Student: A methionine in a loop of this bacterial ArsR family transcriptional regulator lies against two side chains of an antibody Fv. How are swaps across this site judged?

The target is: MTDLPHPTRDEIRIEAVLHALADPVRLQLVRALAEVPDDAEGMACGAVDLPISKSTRTHHIRTLREAGVVRVRPKGTIRFTTLRRDDLDALYPGMLDGILAAKH

The starting antibody is: VH: QVELVQSGAEVKKPGESLKISCKGSGYTFKNYAIGWVRQAPGKGLEWMGIIYLYVSITRYSPSFQGQVTISADKSISTAYLQWSSLKASDTAMYYCARGNPTKLTSVLDYWGQGTLVTVSS VL: DIALTQPASVSGSPGQSITISCTGTSSDVGYMDNLSWYQQHPGKAPKLMIYEASKRPSGVSNRFSGSKSGNTASLTISGLQAEDEADYYCSSVDDDGVRFVFGGGTKLTVL

Predicted structure:
């Protein structure tokens, strides 16, 4: 099994990041991921109780991954997910914190 | 040393409420998960549910959804399993166990000693 | 829904090797990658023996080994000892990593 593709920091584009975050489900996932400790392997996103199918959740995670918002690490059948906070903060200082602080 | 210490054995009557506890030590409690497992006398292990402390999310087995409440108080490194109205069929050993998101993410790596709950009229 | 089936009992003599099987449904092949084994002595809490099908936690004897093939996982105990007499459970999680499932358990008797 090959590793999942992720853009490098230099390949991340702001319009892709903004598009990936412009969805209420993806924002809810990102808010949950923001609470995961930086040194953890991540979170199995099925732990977030969302009223969506498994296939829909997989599509949302792929959208976030391909934009460079998250990193996905497969372990067996489980895909552990973390925010790419260091990359996003380096590229777009303050952006992620501003989005996470939004009420609506 | 990672340790999970559970509250003592309980003898109850049907209809009574009960809250049992599981205190974690020797690790950063809030960065992990705590699962609850039932073992009826002479029977196998049954997963009841899990609380992911780092995101404060609780998930239940379909068999136990609505039957019990799983909760935690992170300030005292303690998870809870709670019934509002016990039945005789709730007589069992109840284990808490740690889910480890950093190394053994799909397993229960450390277990409490168990809490025996006996429900009889 | 995943379901894990184990034999009710197995037996062996001291010094022999024995194998305990854990079989999923045909749709459960991927779940074998996350398969765990737990040992439980009477009156004691379960102990994790194998994770991710074949990995041993620190402190677990190399007499215990795990493997998988298709929808079946196996726990092999070599050099069987009296202290190995216990109940053994296989376990896995769904592909979300949220719901745990246990097999029915296997009682190992050392004769």
């Amino acid at each position: 099994m090959t590793d999942l593709p992720h853009p490098t920091r230099d390949e991340i584009r702001i319009e892709a990041v903004l598009h990936a975050l412009a969805d209420p489900v993806r924002l809810q996932l990102v808010r949950a991921l923001a609470e995961v400790p930086d040194d953890a392997e991540g979170m199995a996103c099925g732990a977030v109780d969302l009223p969506i199918s498994k296939s829909t959740r997989t599509h949302h995670i792929r959208t976030l991954r391909e934009a460079g918002v998250v990193r996905v690490r497969p372990k067996g059948t489980i895909r552990f997910t973390t925010l790419r906070r260091d990359d996003l903060d380096a590229l777009y200082p303050g952006m992620l914190d501003g989005i996470l602080a939004a009420k609506h | 040393q990672v340790e999970l210490v559970q509250s003592g054995a309980e003898v109850k009557k049907p209809g009574e409420s009960l809250k049992i506890s599981c205190k974690g030590s020797g690790y950063t409690f809030k960065n992990y998960a705590i699962g609850w497992v039932r073992q009826a006398p002479g029977k196998g292990l049954e997963w009841m549910g899990i609380i992911y402390l780092y995101v404060s999310i609780t998930r239940y087995s379909p068999s136990f959804q609505g039957q019990v409440t799983i909760s935690a108080d992170k300030s005292i490194s303690t998870a809870y399993l709670q019934w509002s109205s016990l039945k005789a069929s709730d007589t069992a050993m109840y284990y808490c166990a740690r889910g480890n998101p950093t190394k053994l993410t799909s397993v229960l790596d450390y277990w409490g000693q168990g809490t025996l709950v006996t429900v009889s009229s | 829904d995943i379901a894990l089936t184990q034999p009710a009992s197995v037996s062996g003599s001291p010094g022999q090797s024995i194998t305990i099987s854990c079989t999923g449904t045909s749709s459960d092949v991927g779940y074998m990658d996350n398969l765990s084994w737990y040992q439980q002595h009477p009156g004691k809490a379960p102990k994790l023996m194998i994770y991710e099908a074949s990995k041993r936690p620190s402190g677990v004897s190399n007499r215990f080994s795990g493997s998988k093939s298709g929808n079946t996982a196996s726990l092999t105990i070599s050099g069987l000892q009296a202290e190995d007499e216990a109940d053994y459970y296989c376990s896995s999680v769904d592909d979300d990593g949220v719901r745990f499932v246990f097999g029915g358990g296997t009682k190992l008797t050392v004769l």

Tutor: Structures and binding changes alike come from computer prediction, not lab measurement. That methionine is target Met43, with numbering sequential along each chain shown. Each design is compared with the incumbent, the best so far.

Student: What happens with heavy-chain lysine 103 to glutamate?

Tutor: It ranks far lower. The lysine only grazes target Glu41 and Lys75, and the variant has no reliable pose. Repulsion from Glu41 is a possible cause.

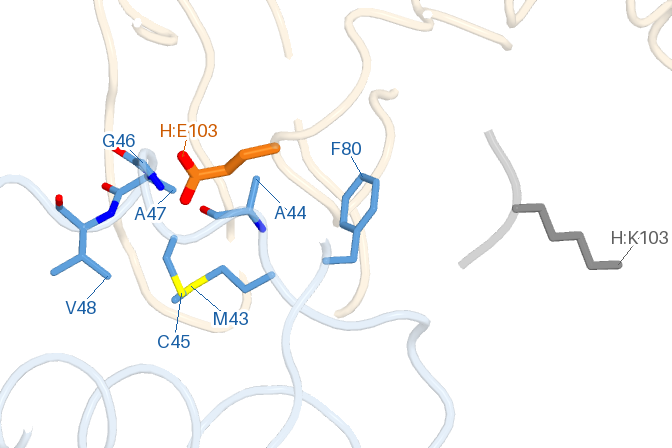
Heavy-chain lysine 103 (old, gray) to glutamate (new, orange), laid onto the earlier pose, with target residues including Met43 and Phe80 in blue. Dashes in these pictures mark polar contacts in a single prediction; the text goes by what most predictions agree on, which may be fewer bonds.

Student: And light-chain tyrosine 31 to threonine with light-chain aspartate 96 to glutamine?

Tutor: Much lower, with the antibody's placement uncertain. The tyrosine brushes target Thr77, while the aspartate meets target Gly46 and forms a salt bridge with Arg57. Neutral glutamine cannot keep that bridge, though either swap could be responsible.

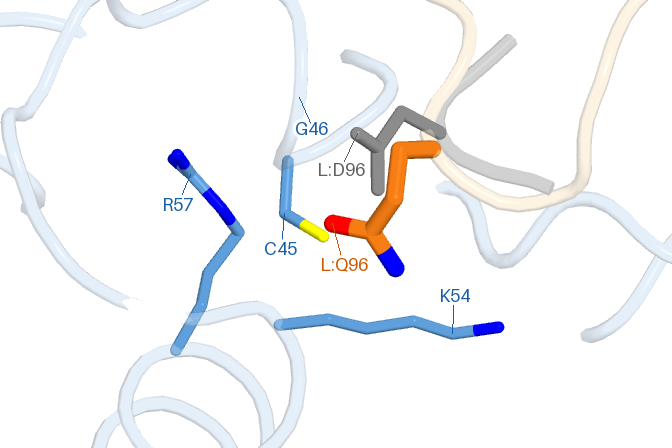
Light-chain aspartate 96 to glutamine, near target Gly46, Lys54 and Arg57.

Student: What about heavy-chain lysine 103 to asparagine plus light-chain aspartate 33 to leucine?

Tutor: The pair ranks far lower and yields no dependable pose. Two charges disappear together, one near target Glu41 and one against target Gly76, so their effects can't be separated.

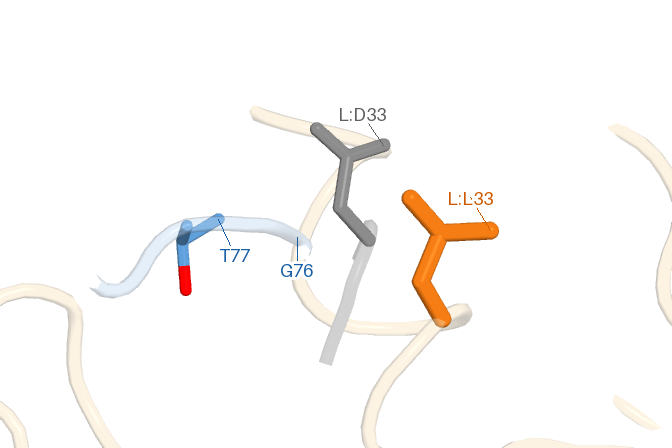
Light-chain aspartate 33 to leucine, beside target Gly76 and Thr77.

Student: Heavy-chain asparagine 31 to isoleucine?

Tutor: That ranks lower. Both side chains rest on target Pro37, so the local contact doesn't explain it. Elsewhere, light-chain Lys55 approaches target Lys75, perhaps adding repulsion.

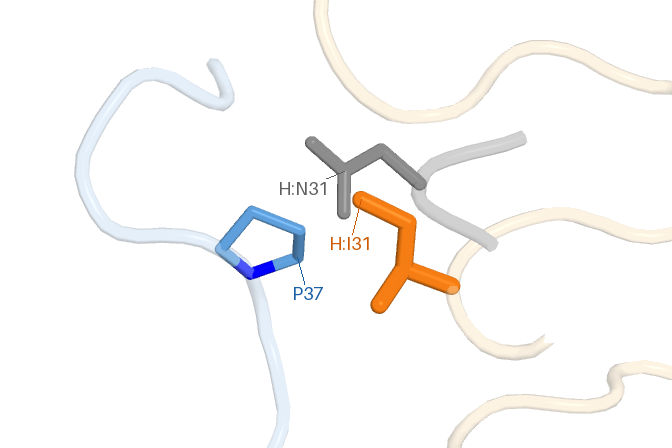
Heavy-chain asparagine 31 to isoleucine, at target Pro37.

Student: How does heavy-chain proline 101 to lysine fare alongside light-chain valine 98 to threonine?

Tutor: Far lower, without a trustworthy pose. The proline skims target Gly42, and the valine covers target Gly46 and Ala47. Charge or polarity may be costly beside such small residues.

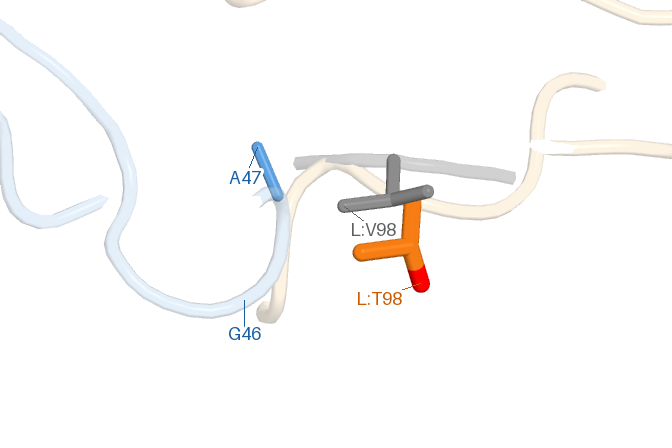
Light-chain valine 98 to threonine, by target Gly46 and Ala47.

Student: Take heavy-chain tyrosine 52 to histidine with light-chain aspartate 95 to glycine.

Tutor: This design ranks much lower, and its pose is unresolved. It shrinks the ring lying on target Ala47 and removes a salt bridge to target Lys54. Either loss might matter.

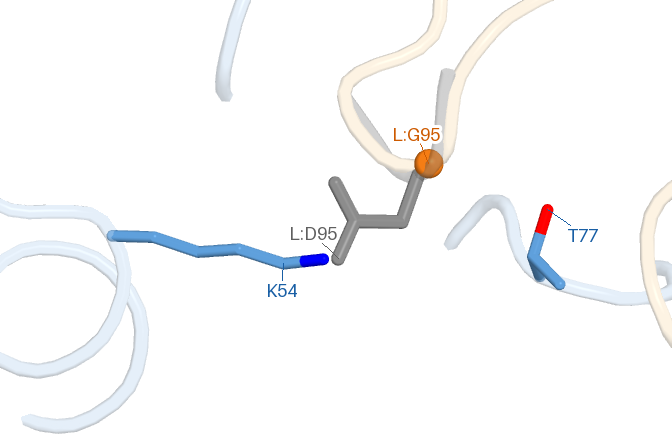
Light-chain aspartate 95 to glycine, with target Lys54 and Thr77.

Student: And heavy-chain valine 55 to tyrosine?

Tutor: It ranks far lower. Valine nestles against target Glu35 and Met43, whereas the variant can't be placed reliably. The aromatic ring is probably too bulky there.

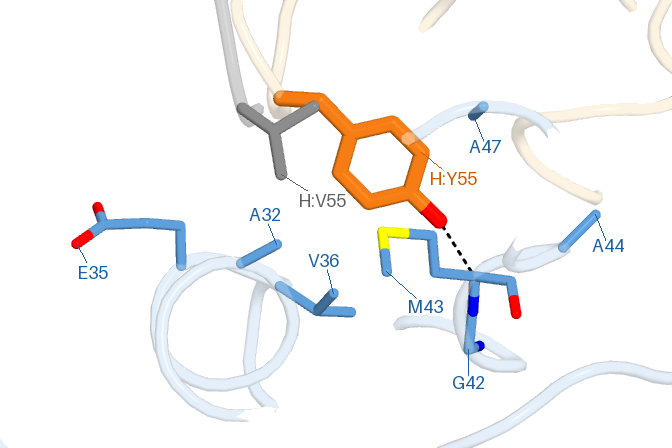
Heavy-chain valine 55 to tyrosine, among target Ala32, Glu35 and Met43.

Student: Heavy-chain proline 101 to leucine?

Tutor: It ranks about level, so the incumbent stays. Like proline, leucine skims target Gly42, and it just reaches Phe80. Heavy-chain Leu104 gains packing while light-chain Asn34 loses a hydrogen bond, so gains and losses may cancel.

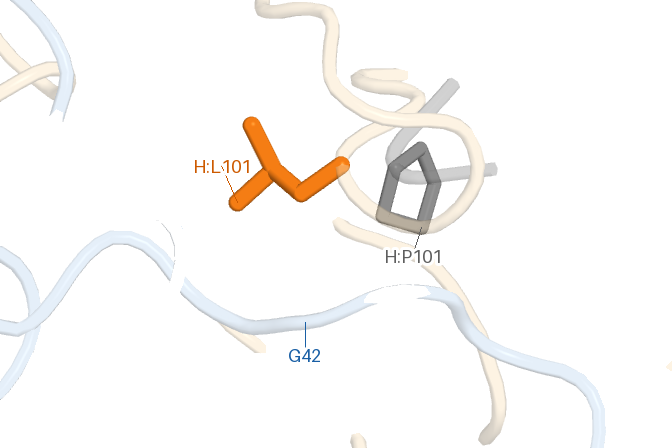
Heavy-chain proline 101 to leucine, near target Gly42.

Student: What does light-chain asparagine 34 to serine do?

Tutor: The design ranks lower. Asparagine hydrogen-bonds to target Thr77 and lies against Ile78. Serine, apparently too short, only grazes target Lys75 and Ile78.

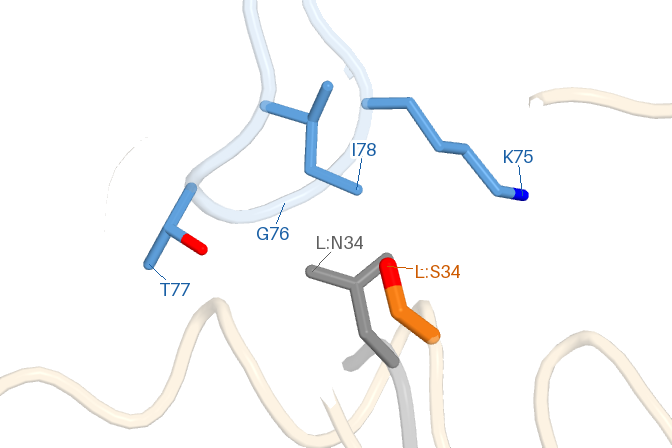
Light-chain asparagine 34 to serine, facing target Lys75 through Ile78.

Student: How about heavy-chain valine 55 to isoleucine with light-chain glycine 30 to histidine?

Tutor: This ranks far higher and becomes the incumbent. Isoleucine keeps target Met43 and trades Glu35 for Ala32, plausibly a better hydrophobic fit. Histidine rests on target Gly76, where glycine only brushed Thr77. Heavy-chain Leu104 and light-chain Tyr31 gain packing, although light-chain Asp96 loses its salt bridge. Neither swap can take sole credit.

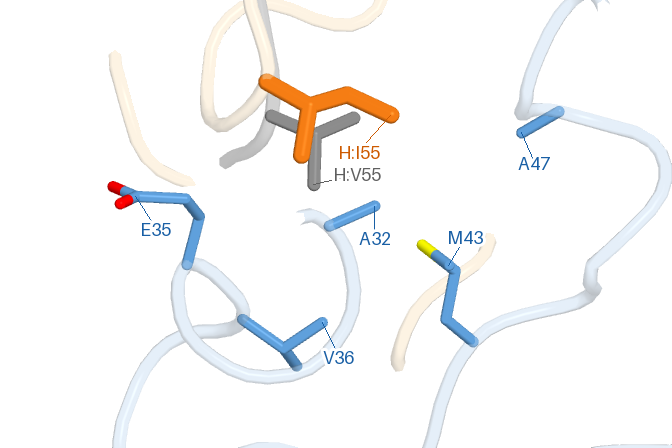
Heavy-chain valine 55 to isoleucine, among target Ala32, Glu35 and Met43.

Student: From there, heavy-chain arginine 59 to serine and heavy-chain threonine 105 to methionine?

Tutor: Far lower, with no credible pose. Arginine hydrogen-bonds to the target's Gly46 backbone and pairs with Asp49, while threonine hardly reaches target Phe80. Serine lacks arginine's reach and charge, but methionine's bulk could also contribute.

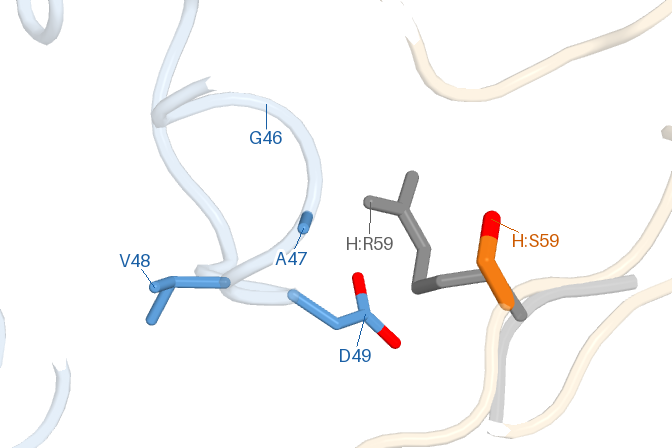
Heavy-chain arginine 59 to serine, along target Gly46 through Asp49.

Student: Heavy-chain lysine 103 to histidine?

Tutor: It ranks lower. In this incumbent, lysine hydrogen-bonds to the target's Asp39 backbone; histidine merely grazes Glu41. Neighbouring heavy-chain Thr102 and Leu104 also lose contacts, suggesting that the long, positive side chain helps seat their loop.

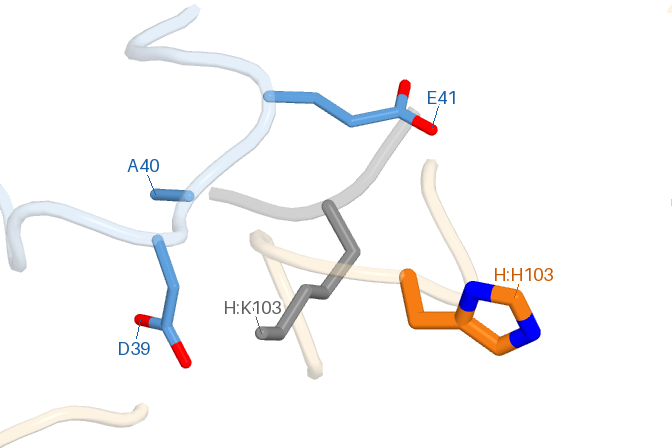
Heavy-chain lysine 103 to histidine, near target Asp39, Ala40 and Glu41.

Student: What of light-chain asparagine 34 to serine on this incumbent?

Tutor: Here it ranks much lower. Asparagine now bonds to the backbones of target Lys75 and Thr77 besides its earlier contacts, and serine keeps none of those bonds. There is probably more to lose this time.

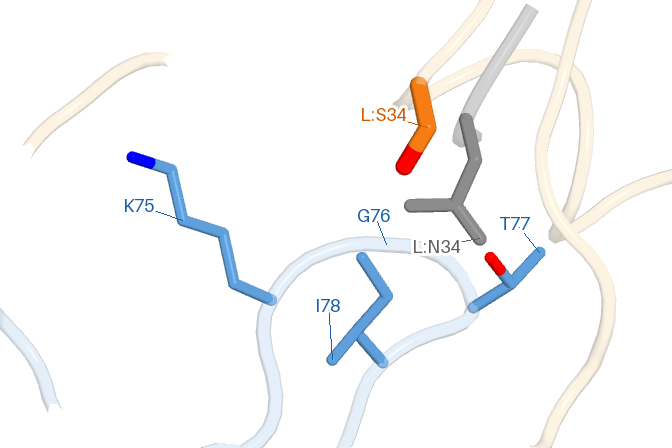
Light-chain asparagine 34 to serine, with target Lys75, Gly76, Thr77 and Ile78.

Student: Light-chain valine 93 to leucine with light-chain aspartate 95 to glutamate?

Tutor: Together they rank far lower. Leucine still meets target Ile78, but glutamate loses the aspartate's salt bridge, here with target Arg57. Heavy-chain Thr102 also loses backbone hydrogen bonds. Length and shape seem to matter even when chemistry is conserved.

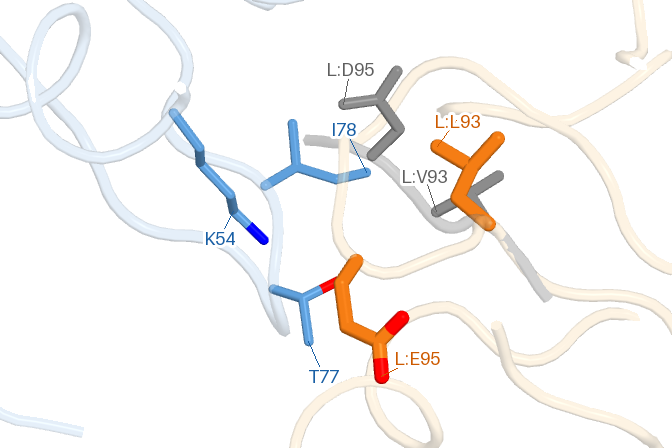
Light-chain valine 93 to leucine and aspartate 95 to glutamate, with the old binder laid onto the new pose, near target Lys54, Thr77 and Ile78.

Student: And light-chain tyrosine 31 to arginine plus light-chain valine 93 to alanine?

Tutor: That ranks far lower, leaving the pose in doubt. Tyrosine lies on target Thr77 and valine on target Ile78, so the pair may strip packing from adjacent residues.

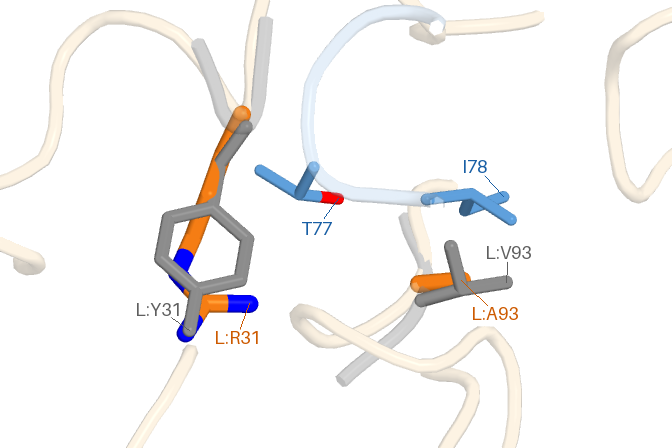
Light-chain tyrosine 31 to arginine and valine 93 to alanine, by target Thr77 and Ile78.

Student: What about heavy-chain isoleucine 57 to serine with heavy-chain threonine 58 to alanine?

Tutor: The design ranks higher, and both swaps carry forward. Isoleucine leans on target Val48, whereas serine hydrogen-bonds to the target backbone at Ala47 and Asp49. Alanine just brushes Asp49, where threonine had no steady contact. Heavy-chain Arg59 gains a bond to the target's Val48 backbone, so the smaller pair may allow a closer approach.

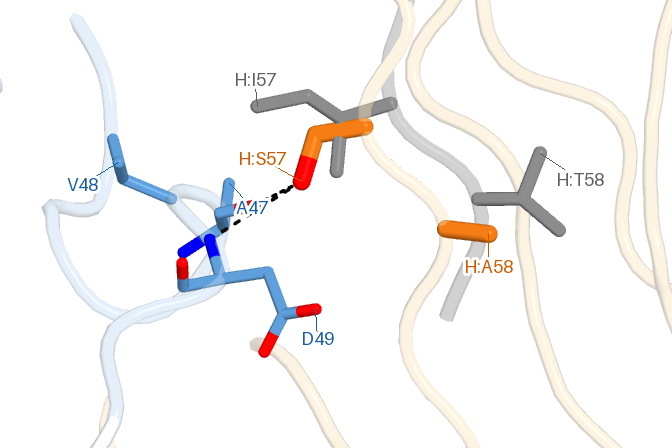
Heavy-chain isoleucine 57 to serine and threonine 58 to alanine, beside target Ala47, Val48 and Asp49.

Student: Heavy-chain proline 101 to threonine?

Tutor: It ranks higher and takes over as incumbent. Both residues only skim target Gly42 and Phe80, with threonine also grazing Met43, so direct contacts explain little. Heavy-chain Leu104 regains packing against target Glu41, lost in the previous design, perhaps through a shift in the loop.

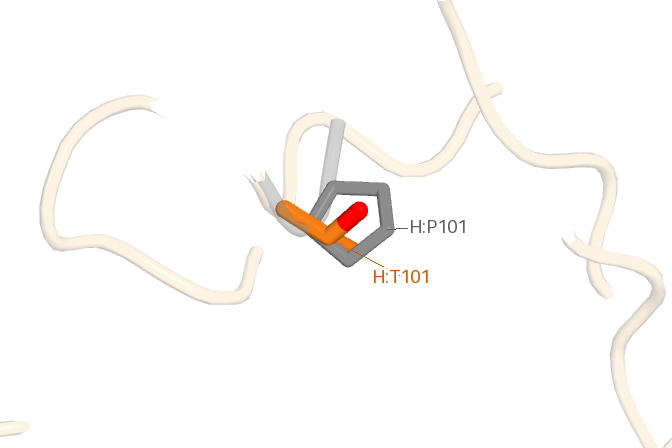
Heavy-chain proline 101 to threonine, with no target residue close enough to draw.

Student: And heavy-chain serine 106 to leucine with light-chain tyrosine 31 to serine?

Tutor: This pair ranks lower. Leucine makes fuller contact with target Ile78, but the new serine scarcely reaches target Thr77, which tyrosine covered. Heavy-chain Lys103 also loses a salt bridge to target Asp39. The losses appear to outweigh the gains.

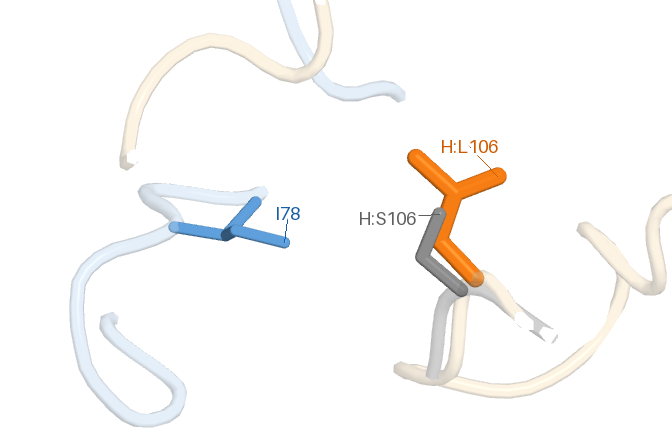
Heavy-chain serine 106 to leucine, at target Ile78.

Student: Which design is best overall?

Tutor: The one carrying heavy-chain Ile55, Ser57, Ala58 and Thr101 with light-chain His30. It ranks far higher than the start, and its interface is predicted with confidence.

Its sequence is: VH: QVELVQSGAEVKKPGESLKISCKGSGYTFKNYAIGWVRQAPGKGLEWMGIIYLYISSARYSPSFQGQVTISADKSISTAYLQWSSLKASDTAMYYCARGNTTKLTSVLDYWGQGTLVTVSS VL: DIALTQPASVSGSPGQSITISCTGTSSDVHYMDNLSWYQQHPGKAPKLMIYEASKRPSGVSNRFSGSKSGNTASLTISGLQAEDEADYYCSSVDDDGVRFVFGGGTKLTVL

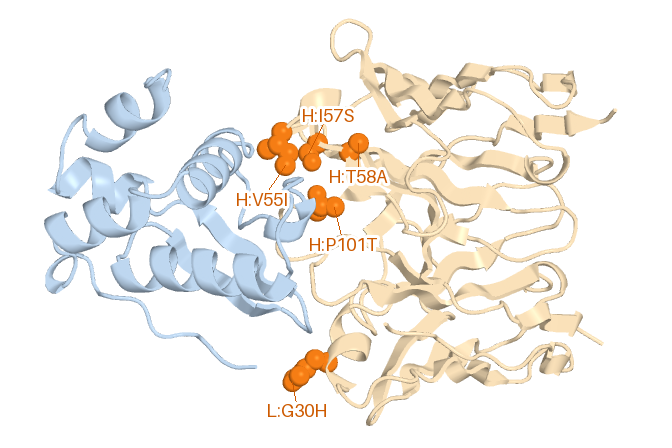
The final complex, target pale blue and binder pale orange, with side chains that differ from the start as orange spheres.

Student: So what does this target want from a binder?

Tutor: On the heavy chain, the predictions favor a medium-sized hydrophobic residue at 55 against target Met43, with Tyr52 and Tyr54 packing nearby. They favor a small hydrogen-bonding residue at heavy-chain 57 and arginine at 59, both engaging the target backbone around Ala47. Heavy-chain Lys103 suits the acidic stretch around target Asp39, with threonine preferred at heavy-chain 101.

On the light chain, the best design sets His30, Tyr31, Asn34 and Val93 along target Lys75 through Ile78, while light-chain Asp95 and Asp96 pair with target Lys54 and Arg57.

For predicted binding, avoid tyrosine at heavy-chain 55, isoleucine at heavy-chain 31, replacing heavy-chain Lys103 or shortening light-chain Asn34. Disturbing the other salt bridges or light-chain Tyr31 also looks costly, though that evidence comes only from paired swaps.